# A minibinder against phytanoyl-CoA dioxygenase

Target, phytanoyl-CoA dioxygenase from Alphaproteobacteria: MSETQDYRANGYVALAGLFPPVVLNAFYERMRRDLDLTNASMRRFTARGPLLTKDAIEIYALQYPPMLTFLWGLTPRIAQATGCALLPTYAYFRLYQRGDVCRIHTDRPACEHSVSLTIAYGDDTPWPLSVATVADPVPQPVVREDFGDTAFGSVAMQPGDGVLYQGVHHRHGRLDPNPNAWSAHLFLHWVDADGRYKDQAFDRPTIDRVNAGR

Starting binder, 66 residues: MSELVEKFEELFDKLEDALEEISEEKKEYKGIDFDKVEELFEAIASKLSNILEGSEDKKFFRRRRR

Folding the sequences together gives this model.
């Protein structure tokens, strides 16, 4: 079964060797310096929403535009994998702590096609991402503690690897506590340019809403 | 490797500069002109593909099999 057929059948597919780890490391080191992430400045990027059990560092691409290199640059490769013409929506970086989990959830429409791209693990221990193989019919973000009776697959990626998944309709998360002192990842999102979520391109509705409220 | 990293560092610089030029406020990139964002997006997607295809580390840029 081809990469595209697997993706369509299961709602996710592993993309081994998606990006050179040396470039991801250079990006991470540059971002740490540029944003002074080694001290008290980290607090402005500290986040803890309903998905996580611990604080994490989250940095969005518009807060650090070099990150768009990965989102925009990988668009042709991910278009091949999905079999769709794609437009990017948004991207962010997340640094997890030891013992954190990412609760089972679904995502907002801007995340129709998503990649979790692994930058690095503090203790070199791959940490699985799990994705339900059955789609939820309504795009309603939810948070749950487990998959219940829903069938799912799990993928543990090495640095430079990605998992491509349909996060709006397929529940997903990281059930096992993070075994590493820290784990660094990029989340990259696209929509089908000819699909039902095409109005989410460039995360325009979100940016317009933020600009209007400010 | 060093050459590949240098090419990406140049892209990082160019993206940062370009986003600042197309927004009304440099900080947080407010007031972004999305027509110009689309043009920049297309240029970057093409350039990154060329960089990775020309690299000896092609094993990290998976090509779709026919």
């Amino acid at each position: 079964m081809s990469e595209t057929q697997d993706y369509r059948a299961n709602g996710y597919v592993a993309l081994a060797g998606l990006f050179p780890p040396v470039v991801l490391n250079a990006f991470y080191e540059r971002m740490r310096r540029d944003l002074d992430l080694t001290n008290a400045s980290m607090r402005r990027f500290t986040a803890r929403g309903p998905l996580l059990t611990k604080d994490a560092i989250e940095i969005y691409a518009l807060q650090y535009p070099p990150m768009l290199t990965f989102l925009w640059g990988l668009t042709p490769r991910i278009a091949q994998a999905t079999g769709c013409a794609l437009l990017p929506t948004y991207a962010y970086f997340r640094l997890y702590q030891r013992g954190d989990v990412c609760r089972i959830h679904t995502d907002r429409p801007a995340c129709e096609h998503s990649v979790s791209l692994t930058i690095a693990y503090g203790d070199d221990t791959p940490w699985p991402l799990s994705v339900a193989t059955v789609a939820d019919p309504v795009p309603q973000p939810v948070v749950r503690e487990d998959f219940g009776d829903t069938a799912f697959g799990s993928v543990a990626m090495q640095p430079g690897d990605g998992v491509l998944y349909q996060g709006v309709h397929h529940r997903h998360g990281r059930l096992d506590p993070n075994p590493n002192a820290w784990s660094a990842h990029l989340f990259l999102h696209w929509v089908d340019a000819d699909g039902r979520y095409k109005d989410q391109a460039f995360d325009r509705p979100t940016i317009d809403r933020v600009n209007a409220g400010r | 490797m060093s050459e590949l990293v240098e090419k990406f560092e140049e892209l990082f610089d160019k993206l940062e500069d370009a986003l600042e030029e197309i927004s009304e406020e440099k900080k947080e990139y407010k007031g972004i002109d999305f027509d110009k964002v689309e043009e920049l997006f297309e240029a970057i997607a093409s350039k990154l593909s060329n960089i990775l295809e020309g690299s000896e580390d092609k094993k990290f840029f998976r090509r779709r099999r026919r």

Two binder helices cover a largely hydrophobic site. The first runs from target Val22 and Val23 past Arg30 to Pro65, Leu68 and Thr69. The second lies against target Phe202, Trp72 and Phe19. All structures and binding outcomes here are computed, not measured.

Each variant modifies the working design, the best so far. Changed residues belong to the binder, and the residues they touch belong to the target.

## 1. Phe34 to Asn, Ala45 to Asp, Phe60 to Tyr

Phe34 rests against target Phe202, Arg204 and Ile207, and Ala45 against Pro76; Phe60 has no regular partner. The predicted consequence is greatly weakened binding. No reliable pose emerges, possibly because polar groups replace nonpolar contacts.

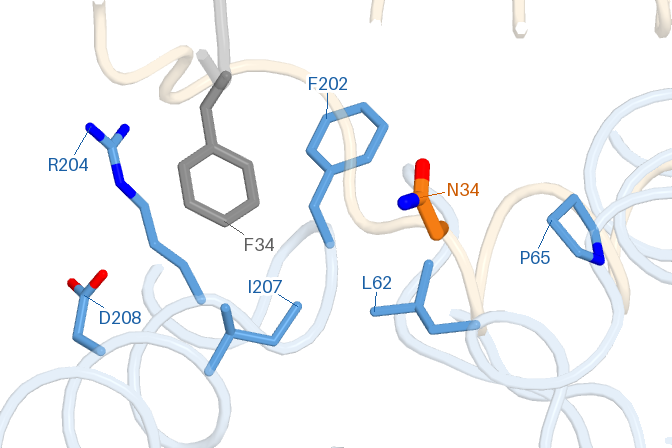
Phe34 to Asn overlaid on the earlier pose, with the old side chain gray, the new one orange, and target residues including Phe202 and Ile207 blue. Throughout, dashed lines are the polar contacts of just the one model drawn; some don't hold up in repeat predictions, and the text doesn't count them.

## 2. Phe8 to Leu, Glu28 to Leu, Tyr29 to Met, Arg64 to Ser

Phe8 touches target Phe19, Val23 and Thr69, and Tyr29 touches Leu62 and Pro65. Glu28 grazes Leu62, while Arg64 lacks a steady contact. This variant is predicted to bind far worse. Its placement is uncertain, so contacts cannot explain the loss.

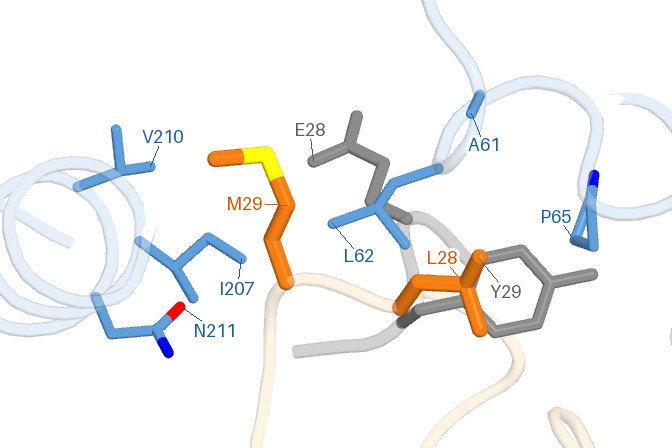
Tyr29 to Met and Glu28 to Leu, overlaid on the earlier pose near target Leu62 and Pro65.

## 3. Phe34 to Tyr, Arg64 to Trp

Phe34 lies on target Phe202, Arg204 and Ile207; Arg64, in the binder's tail, has no settled partner. The variant looks like a much worse binder than the working design in the prediction. It finds no dependable pose, and the cause is unclear.

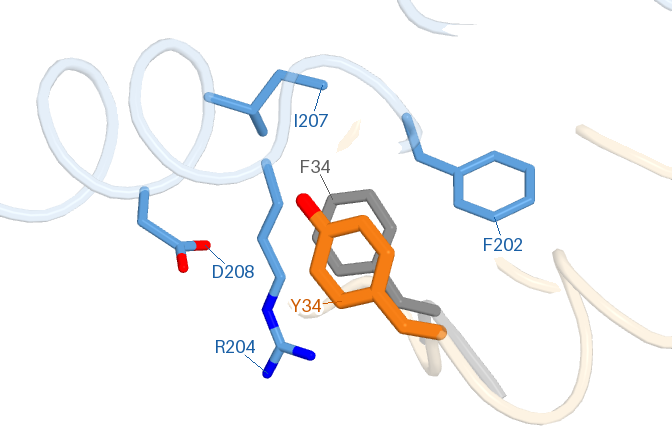
Phe34 to Tyr beside target Phe202, Arg204, Ile207 and Asp208.

## 4. Val37 to Leu, Phe41 to Ala

Both residues touch target Trp72 and Phe202, and Phe41 also reaches Thr75 and Pro88. In this variant, predicted binding is greatly enhanced, and it becomes the working design.

Leu37 and Ala41 both retain target Trp72 and Phe202. Binder Leu15 gains target Pro65, although binder Leu48 and Leu52 shed contacts. Removing a bulky ring while enlarging its neighbour may seat the helix better, but neither change is tested alone.

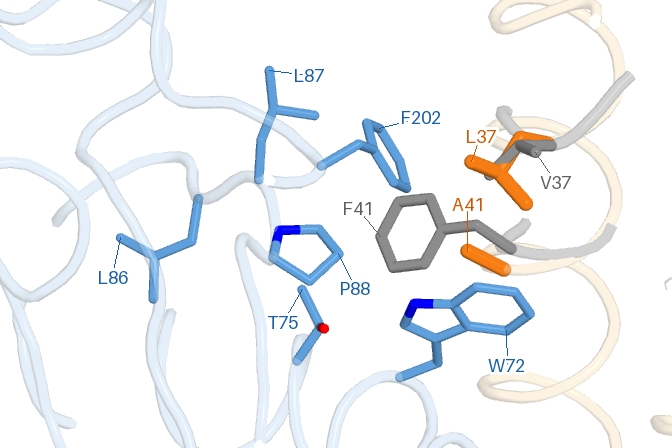
Phe41 to Ala and Val37 to Leu beside target Trp72 and Phe202.

## 5. Leu15 to Arg, Ala41 to Phe

Leu15 sits among target Pro65, Leu68, Thr69 and Trp72; Ala41 meets Trp72 and Phe202. What these changes do to predicted binding is weaken it sharply. No convincing pose remains. Burying a charge and restoring the ring are both plausible causes.

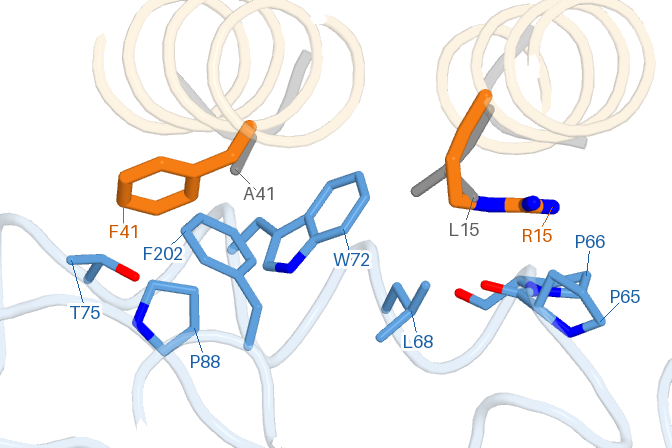
Leu15 to Arg and Ala41 to Phe near target Leu68, Trp72 and Phe202.

## 6. Phe12 to His, Leu15 to Phe, Leu37 to Tyr, Leu48 to Trp

Phe12 nestles among target Phe27, Arg30, Pro66, Thr69 and Phe70. Leu15 and Leu37 share target Trp72, and Leu48 touches Phe19 and Gly73. Against the working design, the variant is predicted to bind more weakly.

His12 hydrogen-bonds to target Arg30 and Tyr64 but leaves Phe27 and Phe70. Phe15 adds target Pro66, Tyr37 keeps the same partners, and Trp48 bonds to the backbone of Thr69. The new bonds may not repay the aromatic packing lost at position 12.

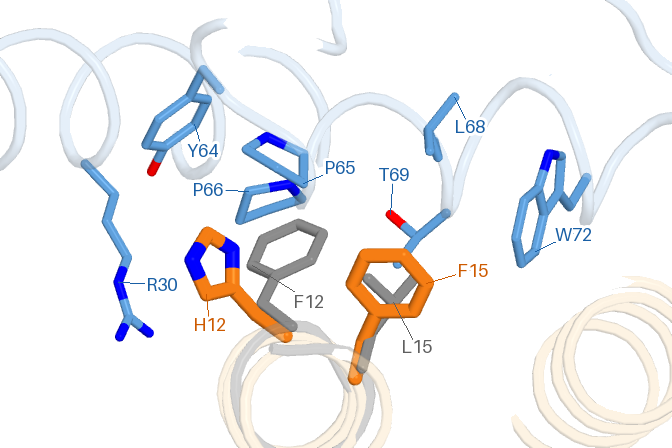
Phe12 to His and Leu15 to Phe near target Arg30, Tyr64 and Trp72.

## 7. Leu15 to Met, Ala45 to Leu, Lys59 to Ser

Leu15 occupies the patch around target Leu68, Ala45 meets Pro76, and Lys59 makes no lasting contact. The computed consequence is much weaker binding. The pose is unresolved, though the longer side chains at 15 and 45 may crowd the interface.

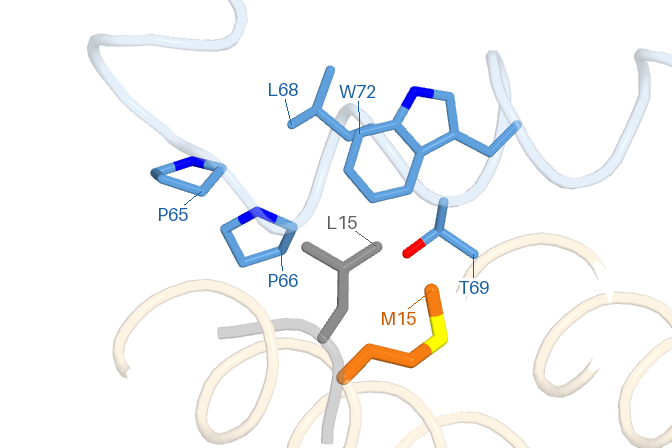
Leu15 to Met beside target Pro65, Leu68 and Trp72.

## 8. Phe8 to Tyr, Phe12 to Trp, Ala45 to Tyr, Phe60 to Leu

Phe8 and Phe12 share target Thr69, Ala45 touches Pro76, and Phe60 brushes Arg77. This variant is expected to bind far worse. It cannot be placed reliably, perhaps because three interface residues grow at once.

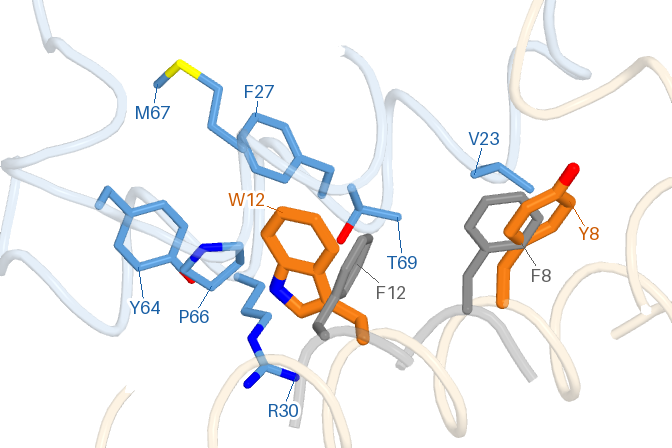
Phe12 to Trp and Phe8 to Tyr, overlaid on the earlier pose near target Val23, Phe27 and Thr69.

## 9. Leu15 to Lys, Glu38 to Asp, Leu40 to Val, Phe60 to Tyr

Leu15 and Leu40 contact target Trp72, Glu38 lies against Phe202, and Phe60 skims Arg77. The modelled variant looks like a far worse binder than the working design. No clear pose results; a charge at 15 again seems ill suited to its nonpolar surroundings.

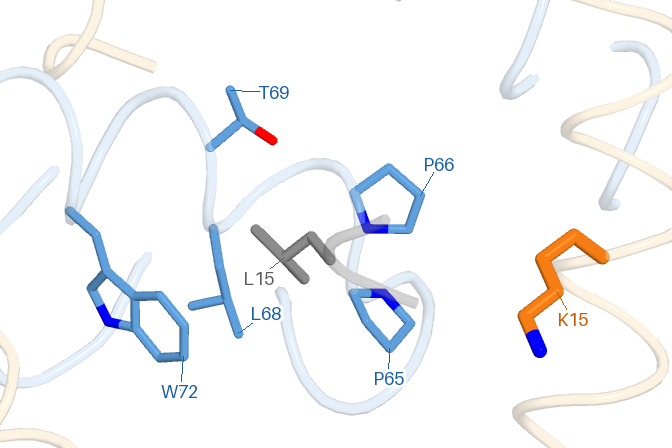
Leu15 to Lys, overlaid on the earlier pose near target Leu68 and Trp72.

## 10. Phe34 to Tyr, Arg64 to Trp

These changes recur, now alongside binder Leu37 and Ala41. Phe34 still touches target Phe202, Arg204 and Ile207, and Arg64 has no steady partner. Predicted binding is roughly preserved, and the working design stays.

Tyr34 trades target Ile207 for a hydrogen bond to Asp208, while Trp64 reaches Leu18, Leu74 and Arg77, with no clear net benefit. The contrast with variant 3 shows how much the surrounding sequence matters.

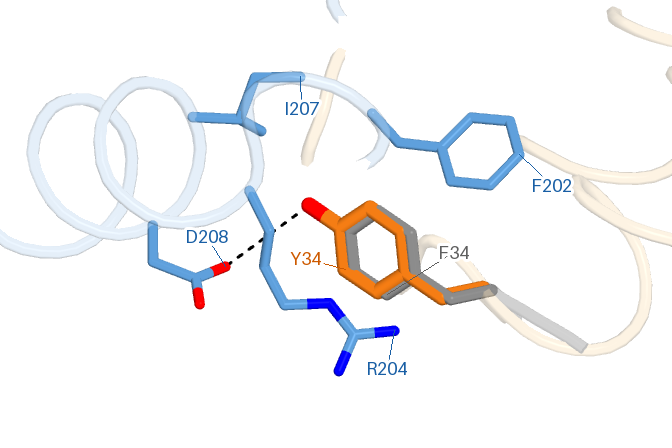
Phe34 to Tyr with target Phe202, Arg204 and Asp208.

## 11. Phe12 to Met, Glu38 to Tyr

Phe12 fills the pocket lined by target Phe27 and Phe70, and Glu38 touches Phe202. These changes leave predicted binding about as it is, and are not kept.

Met12 holds target Arg30, Pro66 and Thr69 but loses both rings. Tyr38 adds target Leu87, and binder Phe8 picks up Phe70, which may compensate.

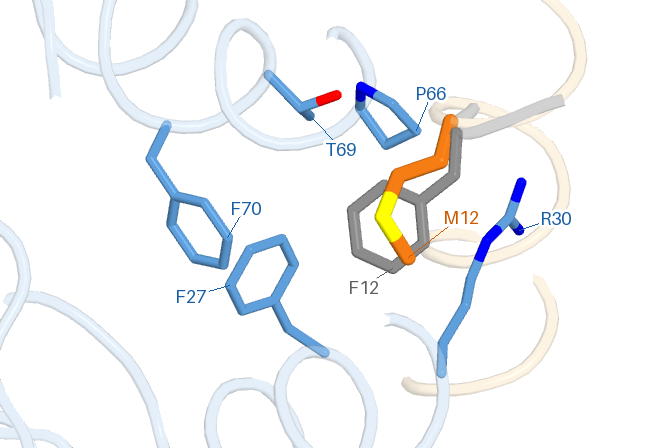
Phe12 to Met among target Phe27, Arg30 and Phe70.

## 12. Met1 to Trp, Phe12 to Gln, Ile44 to Phe

Met1 touches target Val22, Phe12 the Phe27 and Phe70 pocket, and Ile44 the ring of Trp72. Against the working design, modelled binding is far weaker.

Trp1 keeps target Val22, but Phe44 only grazes Trp72. Gln12 hydrogen-bonds to target Arg30 and Thr69 while losing the rings, and binder Glu9 loses its salt bridge to Arg30. As with histidine, polar bonds seem a poor substitute for hydrophobic packing at 12.

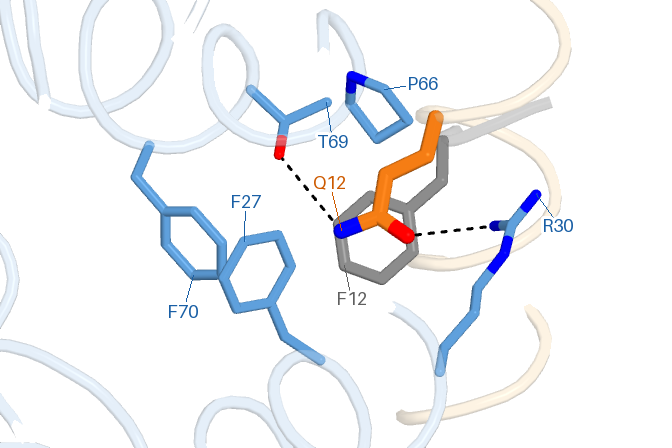
Phe12 to Gln among target Phe27, Arg30 and Thr69.

## 13. Val5 to Tyr, Leu11 to Met, Asp13 to Tyr, Glu16 to Ala

Val5 touches target Val22 and Ala26, Leu11 meets Thr69, and both acids form salt bridges with Arg30. The predicted consequence is severely weakened binding. No trustworthy pose appears; lost charge pairing or crowding at 5 could be responsible.

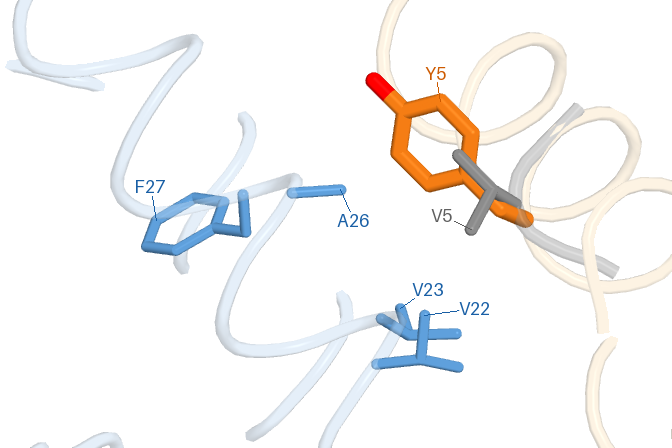
Val5 to Tyr beside target Val22 and Ala26.

## 14. Glu9 to Leu, Lys30 to Gly, Phe34 to Tyr

Glu9 pairs with target Arg30, Lys30 brushes Asn211, and Phe34 contacts Phe202, Arg204 and Ile207. This variant is predicted to bind better and becomes the working design.

Leu9 hydrogen-bonds to target Arg30 through its backbone, Gly30 still grazes Asn211, and Tyr34 bonds to Asp208. That last bond also forms in variant 10 without a gain, so it may not explain this one.

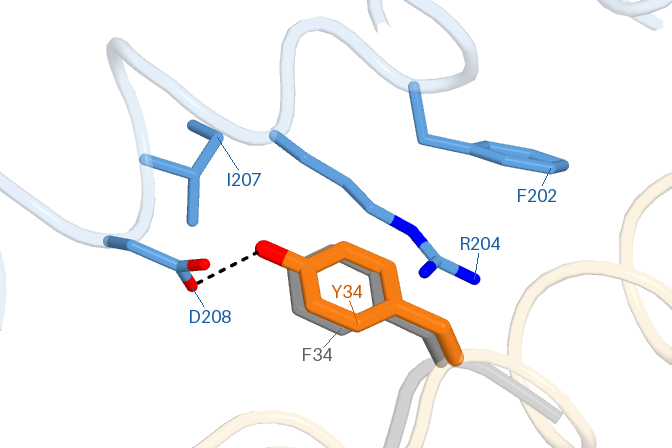
Phe34 to Tyr near target Arg204 and Asp208.

## 15. Phe8 to Met, Leu15 to Ala, Tyr29 to Lys, Ser49 to Val

Phe8 touches target Phe19 and Val23, and Leu15 touches Pro65, Leu68, Thr69 and Trp72. Tyr29 and Ser49 lack steady partners at this stage. The variant looks like a better binder in the prediction, and all four changes are carried forward.

Met8 keeps target Val23, and Ala15 keeps Leu68 and Thr69. Binder Glu16, Ala18 and Leu19 gain target Pro65, Trp72 and Leu62 respectively, while binder Val5, Leu40 and Ala41 lose contacts. Less bulk may let the first helix settle closer.

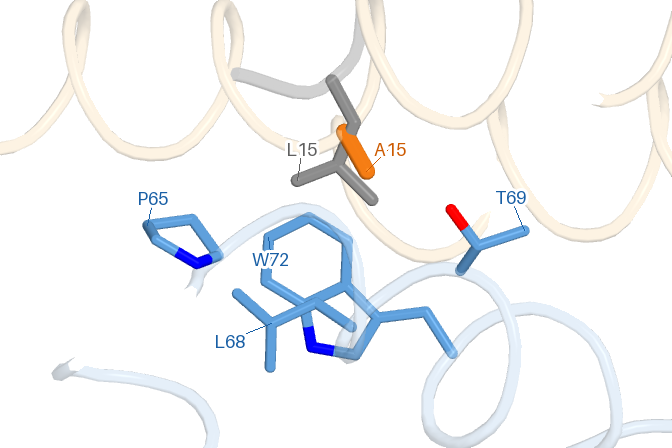
Leu15 to Ala beside target Pro65, Leu68, Thr69 and Trp72.

## 16. Ile44 to Val, Phe60 to Leu

Ile44 rests on target Trp72, and Phe60 has no persistent contact. Computed binding is about preserved, and the working design stays. Val44 still reaches target Trp72 and Leu60 remains unengaged, suggesting that the lost methyl group at 44 matters little.

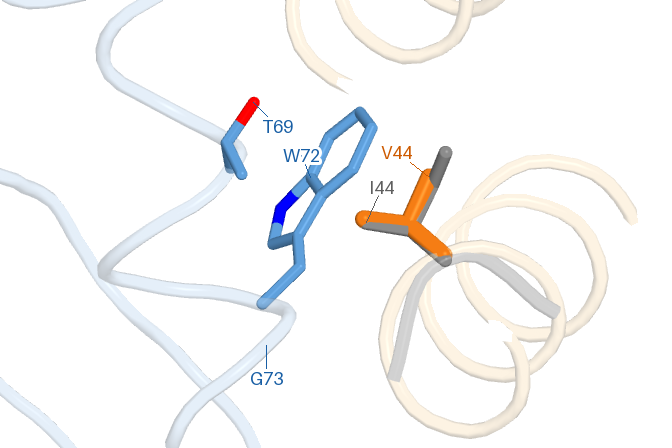
Ile44 to Val beside target Thr69, Trp72 and Gly73.

## 17. Val5 to Thr, Leu11 to Tyr, Asp13 to Glu, Leu37 to Arg

Val5 touches target Val22, Leu11 meets Thr69, Asp13 pairs with Arg30, and Leu37 spans Trp72 and Phe202. What these changes do to predicted binding is weaken it greatly.

The pose shifts: Thr5 moves to target Pro20, Tyr11 scarcely reaches Gly73, and Glu13 holds Arg30 by a backbone hydrogen bond instead of a salt bridge. Arg37 keeps both rings, but binder Ala15, Glu16 and Ala18 lose contacts. Disturbed seating of the first helix is a likely cause.

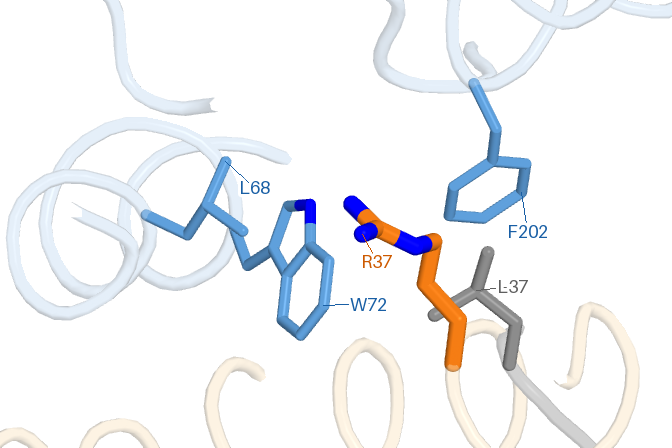
Leu37 to Arg near target Leu68, Trp72 and Phe202.

## What the target wants from a binder

The best design overall is variant 15, predicted to bind far better than the start: MSELVEKMLELFDKAEDALEEISEEKKEKGGIDYDKLEELAEAIASKLVNILEGSEDKKFFRRRRR

It combines the changes of variants 4, 14 and 15, and its interface is modelled with confidence.

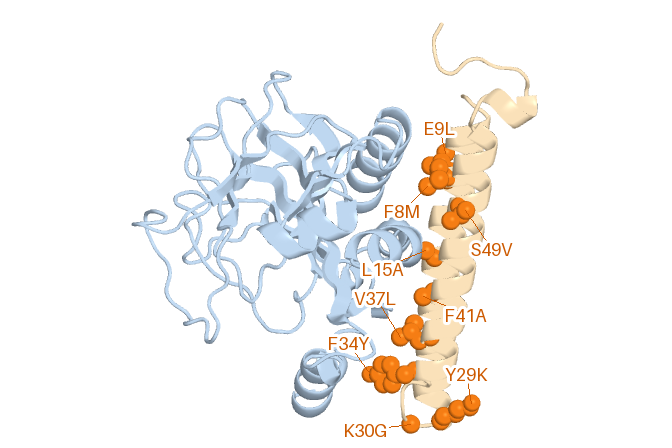
The final complex, with the target pale blue, the binder pale orange, and side chains that differ from the start as orange spheres.

On the binder's first helix, the predictions favor a hydrophobic residue at 12, with phenylalanine reaching target Phe27 and Phe70 and methionine apparently tolerated. They favor a small alanine at 15 against target Leu68 and Thr69. The best design keeps Asp13 and Glu16 paired with target Arg30, while the acid at 9 is dispensable.

On the second helix, they favor Leu37 together with Ala41 around target Trp72 and Phe202, an aromatic residue at 34, and isoleucine or valine at 44. Ala45 stays small beside target Pro76, and Leu48 covers Phe19.

The predictions argue against polar residues at 12, charged or larger ones at 15, and bulk or charge at 45. Because every variant combines changes, these preferences are inferences, and they may shift with the rest of the binder.